Shaping a minibinder against ribosomal protein bL25

A proline, flanked by a histidine and an isoleucine, sat on a loop at one side of the binding site. The target was large ribosomal subunit protein bL25 from a Candidatus Uhrbacteria bacterium, and the binder had 78 residues. Every structure and binding effect described here was computed, not measured.

The target sequence was: MEPITLRAAPRTSLGRRAQRVRGEGNIPAVVYGREMSSTPVTVSGQEFSRAYRAAGESTLLDLAVEGASVVKVLIQEVARHPITGHPIHVDFHAVSMTEKIHTRIPLKFVGVAPAVKEVGGIIVKQFDHVEVDALASALVHEIEVDLTPLARIDDVIRFRDLRVPPGITLKHDPEEIVVSVTEVTEEEVAPTPAAAPASVEVVGAKGKEGTTGEATGAEPKVEEKGKKKEKSKP

The starting binder, and first lead, was: NSYPERALEARLETVELYEEEGEDYYFDPYGRYVPLSYEDREIFREFLRELREAVRARDLEGYRRVQRRYYELFRRRR

The two are predicted to dock like this:
Amino acid sequence: MEPITLRAAPRTSLGRRAQRVRGEGNIPAVVYGREMSSTPVTVSGQEFSRAYRAAGESTLLDLAVEGASVVKVLIQEVARHPITGHPIHVDFHAVSMTEKIHTRIPLKFVGVAPAVKEVGGIIVKQFDHVEVDALASALVHEIEVDLTPLARIDDVIRFRDLRVPPGITLKHDPEEIVVSVTEVTEEEVAPTPAAAPASVEVVGAKGKEGTTGEATGAEPKVEEKGKKKEKSKP
Amino acid sequence: NSYPERALEARLETVELYEEEGEDYYFDPYGRYVPLSYEDREIFREFLRELREAVRARDLEGYRRVQRRYYELFRRRR
Repeated sequence: MEPITLRAAPRTSLGRRAQRVRGEGNIPAVVYGREMSSTPVTVSGQEFSRAYRAAGESTLLDLAVEGASVVKVLIQEVARHPITGHPIHVDFHAVSMTEKIHTRIPLKFVGVAPAVKEVGGIIVKQFDHVEVDALASALVHEIEVDLTPLARIDDVIRFRDLRVPPGITLKHDPEEIVVSVTEVTEEEVAPTPAAAPASVEVVGAKGKEGTTGEATGAEPKVEEKGKKKEKSKP
Repeated sequence: NSYPERALEARLETVELYEEEGEDYYFDPYGRYVPLSYEDREIFREFLRELREAVRARDLEGYRRVQRRYYELFRRRR
């Protein structure tokens, strides 16, 4: 496999030249590890995007920091802009090849579940990454999860069922469900977010006011003890 | 606590960088200025505030939860 290389420049004045980092399409980052001090750096947004596409978070890359030796790193975390989705901060974890590291490896779901094709179920993925401990030399880019054993509704694949390469230890309960098959129901797509309960009382008021003919013409009792303002706490 | 102290400082400085200069715009990966609408500025401001709180509390999982939540909102808006 060809090494993936990314250039970085040290940031010697945190905050003082911050606008140049962003205004040139660069991303602020930090490199840290057992054998080096934490070093704030910048990387080109374009170069980072190419490297991240190739390496993900589980493939080592060579980070060439100006004025320093090349360092083997993993992309540890990427913070993204909530509006544009572009990276705004990157953590690089500098590793030695003999060190055990904690990282997350993406799951790649492959194959076609018979329960989906033949029975009309849907796949519910509880996880899209797994947390692992591994030697840096044992890392893989992804772990494949074969969906073909999922033949019936309510079939599951658990962490104990995953095919994990040697040298990688999962940090999950082996009994936890990774992916499952459920029945397709109209209600699963129904909007039931707890974030919209405020409209419930309005619906109640609308649903009843005209149907019974309101024999209340004699006496409109207004006892809507509706609780109303629940002040959200600070 | 798996993060070195300097990494925490760098994350906080990134938040402060964007609070100071990026709340009403951002630069794309090509360095182009892109202004944000008022509503989007408020979203970004709240996002940065939540990240700052997590970093100051040394709550790395909270930091990750904030990022995941806002990324899901971003995906829905596309």

Substitutions were always made in the binder, and each candidate was built from and compared with the current lead.

The first candidate changed Gln67 to Arg, and the modelled interface deteriorated. Gln67, on the third helix, had rested against target Ala79. Arginine instead formed a salt bridge with target Glu77, but the binder shifted and lost contact with target Val30 and Ser38, which may have outweighed the new charge pair.

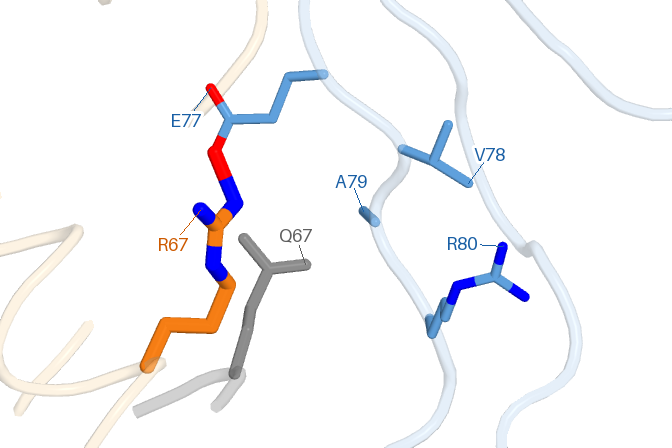
Gln67 to Arg near target Glu77 and Ala79, with the old side chain gray, the new one orange and target residues blue. Dashes in these pictures mark polar contacts in a single prediction; a bond that most other predictions lack is treated as absent in the text.

Next came Arg11 to Thr, Tyr26 to Glu, Ile43 to Arg and Phe74 to Leu, together computed to be unfavorable. Thr11 traded salt bridges with target Glu77 and Asp91 for a hydrogen bond to the latter. Glu26 paired with target Arg22 but left His86, while Arg43 stayed against target Ile83. Leu74 kept only Ile83 of the target stretch from Ile83 to Gly85, suggesting that it covered the loop less well than a ring.

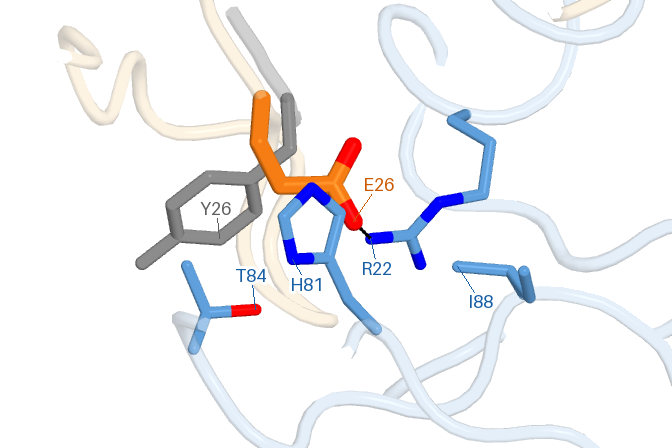
Tyr26 to Glu among target Arg22, His81, Thr84 and Ile88, with the old binder laid onto the new pose.

With Tyr3 to Asn, Thr14 to Asn and Phe74 to Ile, the modelled interface also deteriorated. Position 3 lost its hold on target Tyr32, although Asn14 preserved the hydrogen bond to target His89. Ile74 lay against target Pro82 and Ile83, giving up Thr84 and Gly85. Removing two aromatic rings was a plausible cost, but neither change was isolated.

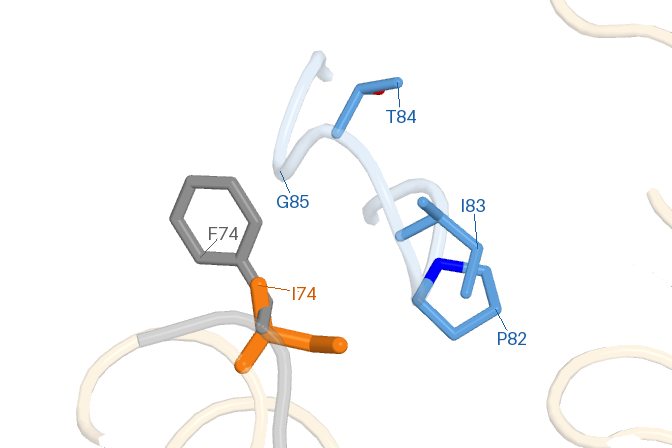
Phe74 to Ile beside target Pro82, Ile83, Thr84 and Gly85.

Glu13 to Pro, Leu17 to Ala and Tyr30 to Arg were computed to be strongly unfavorable. The original residues had touched, respectively, target Leu14, Ala18 with Pro28, and Gln46. No reliable binding arrangement emerged afterward. Proline lacks the backbone hydrogen that a helix needs, so it may have disrupted the first helix, though the other substitutions could have contributed.

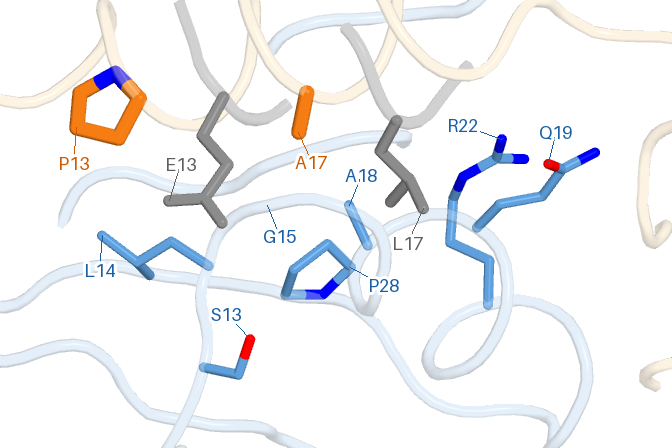
Leu17 to Ala and Glu13 to Pro near target Leu14, Ala18 and Pro28.

Another candidate combined Leu17 to Glu, Asp40 to Glu, Phe44 to Trp and Gln67 to Asn, and the modelled interface improved. Glu17 exchanged nonpolar contacts for salt bridges with target Arg11 and Arg22, a sensible match for that basic patch. Glu40 remained on target Ile83. The larger Trp44 added target Ile88 to His81 and Pro82, and Asn67 hydrogen-bonded to target Glu77 while retaining Ala79. All four passed into the current lead, their individual contributions unresolved.

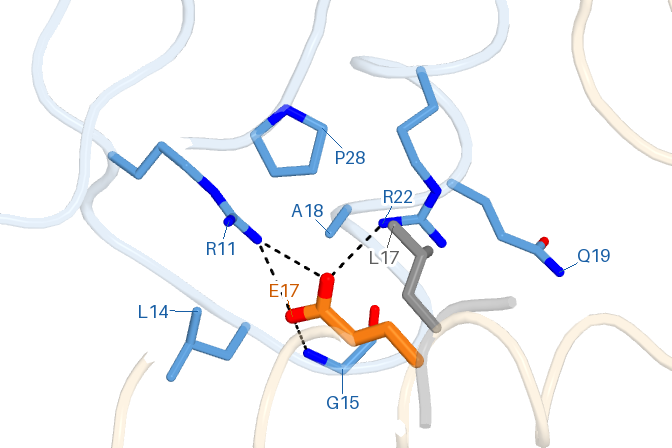
Leu17 to Glu near target Arg11, Ala18, Arg22 and Pro28.

When Phe47 to Leu was tried alone, the modelled interface deteriorated sharply. From the second helix, Phe47 had leaned on target Pro82 and Ile88, whereas the leucine version could not be placed with confidence. Being hydrophobic was evidently not enough, and the ring's size and flat face probably mattered.

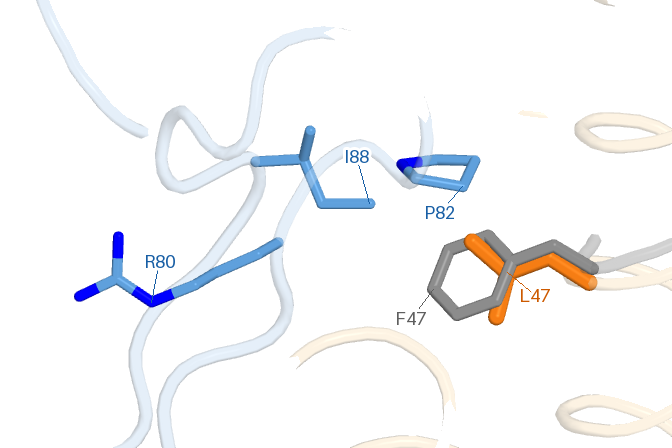
Phe47 to Leu beside target Arg80, Pro82 and Ile88.

Thr14 to Val, Phe27 to Glu and Trp44 to Tyr were jointly computed to be unfavorable. Valine still touched target His89 but had no hydroxyl to bond with it. Glu27 only grazed target Gln19 and Gly23, where phenylalanine had covered both along with Arg22, and Tyr44 no longer reached target Ile88. Any of these losses could have contributed.

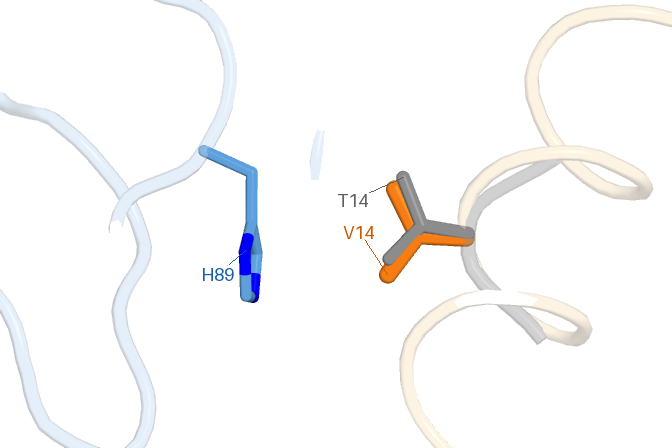
Thr14 to Val beside target His89, with the old binder laid onto the new pose.

Phe27 to Leu left the modelled interface about as good as before, and was not kept. This strand position retained target Arg22 while releasing Gln19 and Gly23, so the ring's wider coverage appeared dispensable.

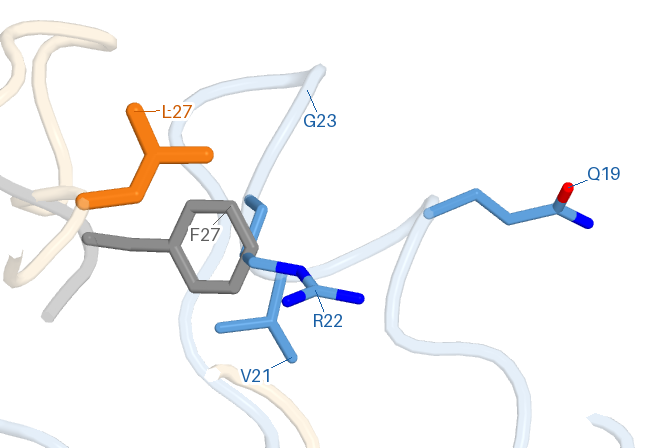
Phe27 to Leu near target Gln19, Arg22 and Gly23.

Ala10 to His was computed to be favorable. Alanine, on the first helix, had touched only target Val30. Histidine also reached Ser38 and Pro40, probably filling space that a methyl group left empty. The binder shifted, and Thr14 lost its hydrogen bond to target His89 while Glu21 bonded to the backbone of target Ala18 and Gln19. His10 joined the current lead.

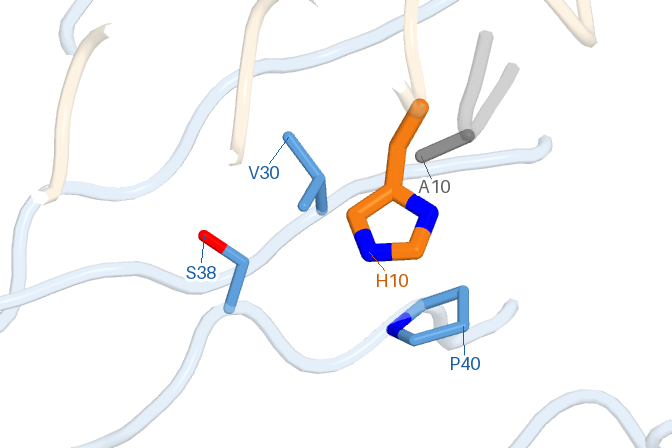
Ala10 to His beside target Val30, Ser38 and Pro40.

Changing binder Arg11 to Met made little computed difference. A salt bridge with target Asp91 gave way to packing against His89 and Asp91, suggesting that the charge was not essential. The current lead stood.

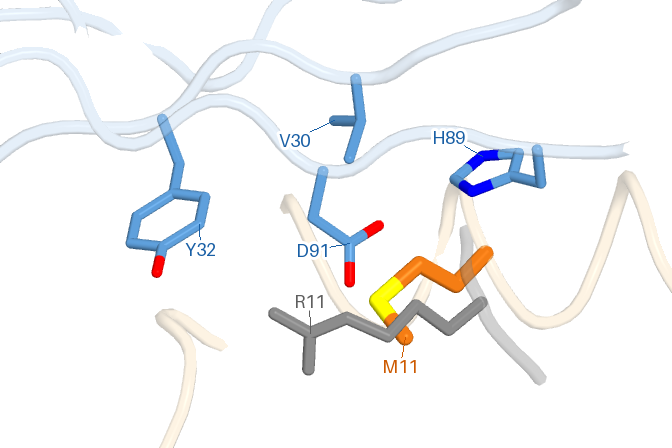
Arg11 to Met near target Val30, Tyr32, His89 and Asp91.

Pro4 to Leu followed, and the modelled interface deteriorated. Neither residue touched the target consistently, so direct contacts did not explain the result. The binder did move, and His10 lost target Pro40.

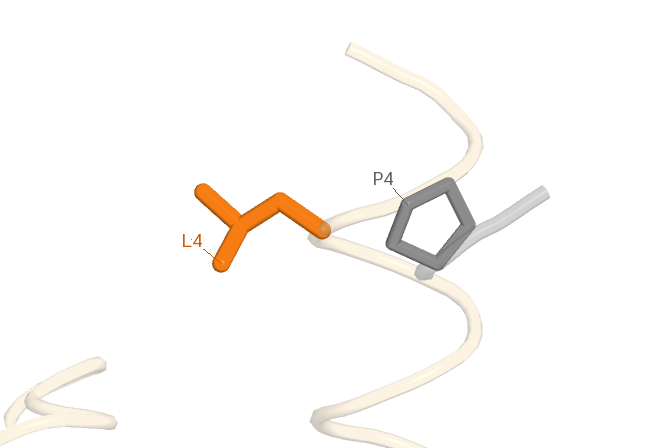
Pro4 to Leu, with no target residue close enough to be drawn.

Pro4 to Leu and Arg11 to Met then returned alongside Leu60 to Tyr, and the modelled interface improved. Leu4 now met target Tyr32, and Met11 lay against target Val30 and Asp91. Where Leu60 had made no lasting contact, tyrosine reached from the third helix to target Gln76 and Asp91, hydrogen-bonding to the latter. Since the other two substitutions had not helped singly, Tyr60 or its interplay with them was the likely explanation. All three entered the current lead.

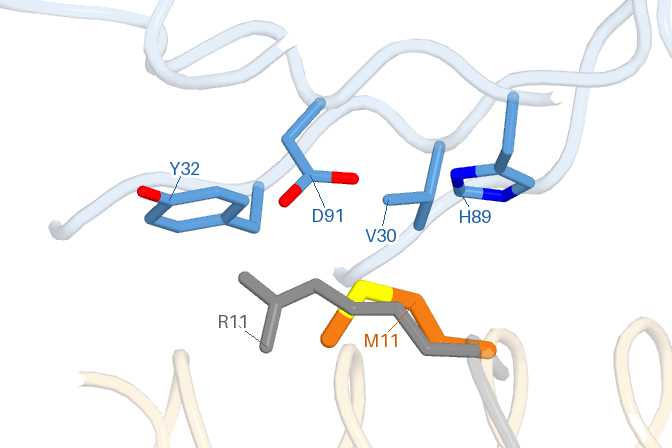
Arg11 to Met among target Val30, Tyr32, His89 and Asp91.

The combination of Arg6 to Lys, Glu21 to Arg, Phe27 to His and Phe74 to Arg was computed to be unfavorable. Position 6 remained marginal, brushing target Ser38. Arg21 lost the backbone hydrogen bonds to target Ala18 and Gln19, and His27 left target Arg22, hardly touching even Gly23. Arg74 swapped target Thr84 for Pro82. Positive charge at position 21 may have suited the arginine-rich surroundings poorly.

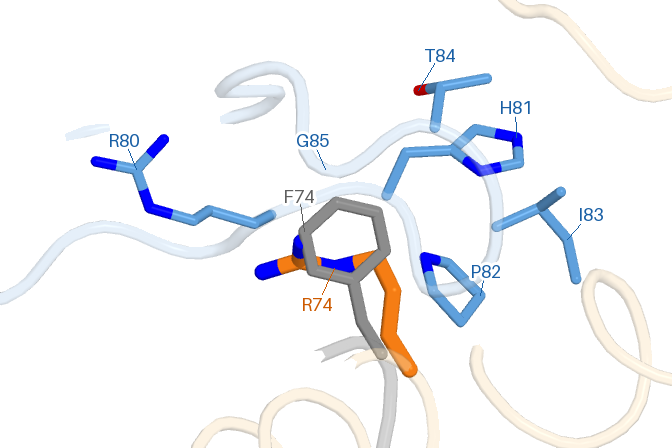
Phe74 to Arg against the target segment from Arg80 to Gly85.

With Glu46 to Arg, Val66 to Ile and Phe74 to His, the modelled interface was essentially unchanged, and the current lead stayed. Positions 46 and 66 made no regular target contact in either form. His74 kept target Thr84 and Gly85 and hydrogen-bonded to the Ile83 backbone, suggesting that a polar ring could also serve.

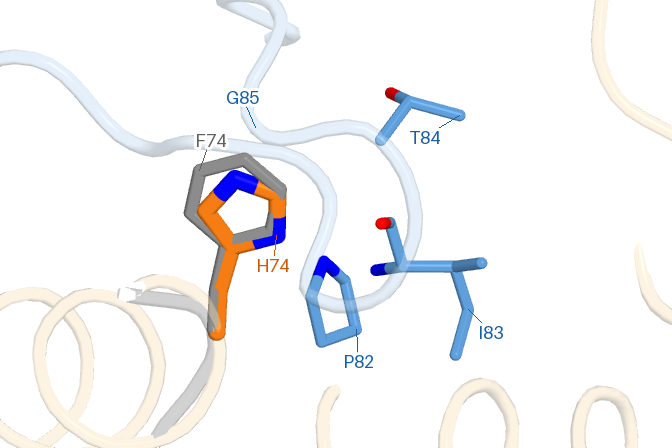
Phe74 to His beside target Ile83, Thr84 and Gly85, with the old binder laid onto the new pose.

Ala7 to Ser, Pro29 to Gln and Tyr63 to Gln made the modelled interface deteriorate. Ser7 gained hydrogen bonds to target Tyr32 and Asp91 but lost Val30. Gln29 left target His86 for Gly45 and a hydrogen bond to Ser49, and Gln63 scarcely reached target Glu77, where tyrosine had packed. The new polar contacts apparently did not repay the lost packing.

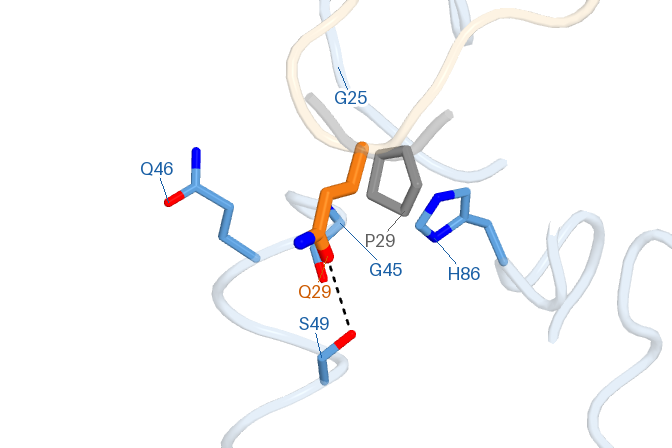
Pro29 to Gln near target Gly45, Ser49 and His86.

Tyr3 to Leu, Glu20 to Val, Glu21 to Asp and Tyr71 to Phe were computed to be roughly neutral, and were not kept. Leu3 retained target Tyr32, Gly33 and Arg34, trading a hydrogen bond with Glu99 for contact with His93. Position 20 stayed out of the interface. Asp21 still bonded to the backbone of target Gln19, though not Ala18, and Phe71 still lay on target Arg80. Neither tyrosine hydroxyl seemed essential.

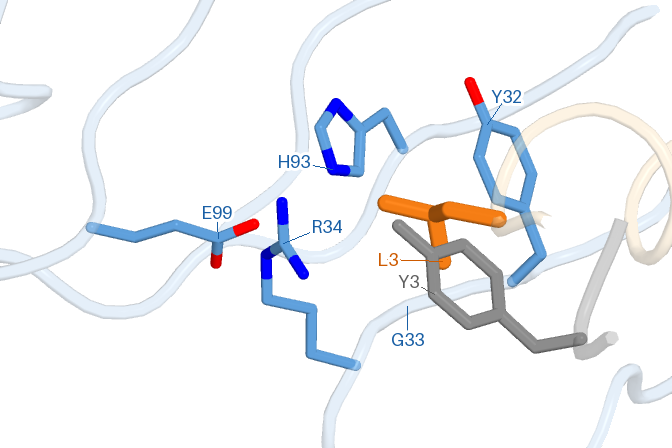
Tyr3 to Leu near target Tyr32, Arg34, His93 and Glu99, with the old binder laid onto the new pose.

The best design overall carried Leu4, His10, Met11, Glu17, Glu40, Trp44, Tyr60 and Asn67. Its modelled interface was confidently placed and far better than the starting one.

Its sequence was: NSYLERALEHMLETVEEYEEEGEDYYFDPYGRYVPLSYEEREIWREFLRELREAVRARDYEGYRRVNRRYYELFRRRR

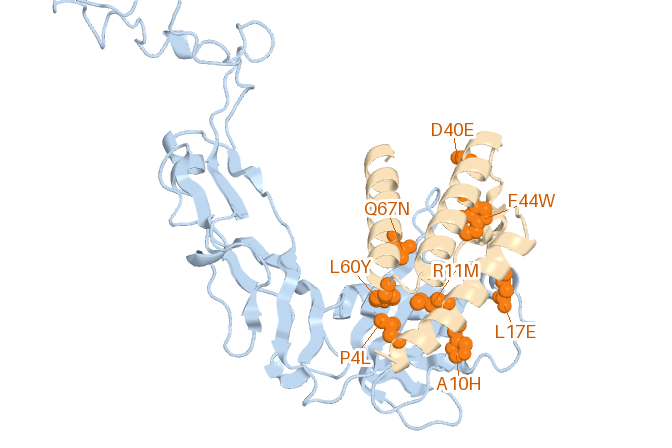
The whole final complex, with the target pale blue, the binder pale orange and side chains that differ from the start as orange spheres.

For this target, the predictions favored aromatic cover from Pro82 to Ile88, most clearly through binder Phe47, accompanied by Trp44 and a ring at 74. Along the first helix, they favored a bulky hydrophobe at 3 against target Tyr32, histidine at 10 toward target Ser38 and Pro40, and acidic residues at 17 and 21 near the target's basic patch. On the third helix, Tyr60 by target Asp91 and Tyr63 and Asn67 by target Glu77 belonged to the preferred design. The predictions argued against leucine at 47, arginine at 67 and leucine at 4 on its own. More tentatively, because those substitutions came in groups, they discouraged proline in the middle of the first helix and giving up close packing for extra polar contacts.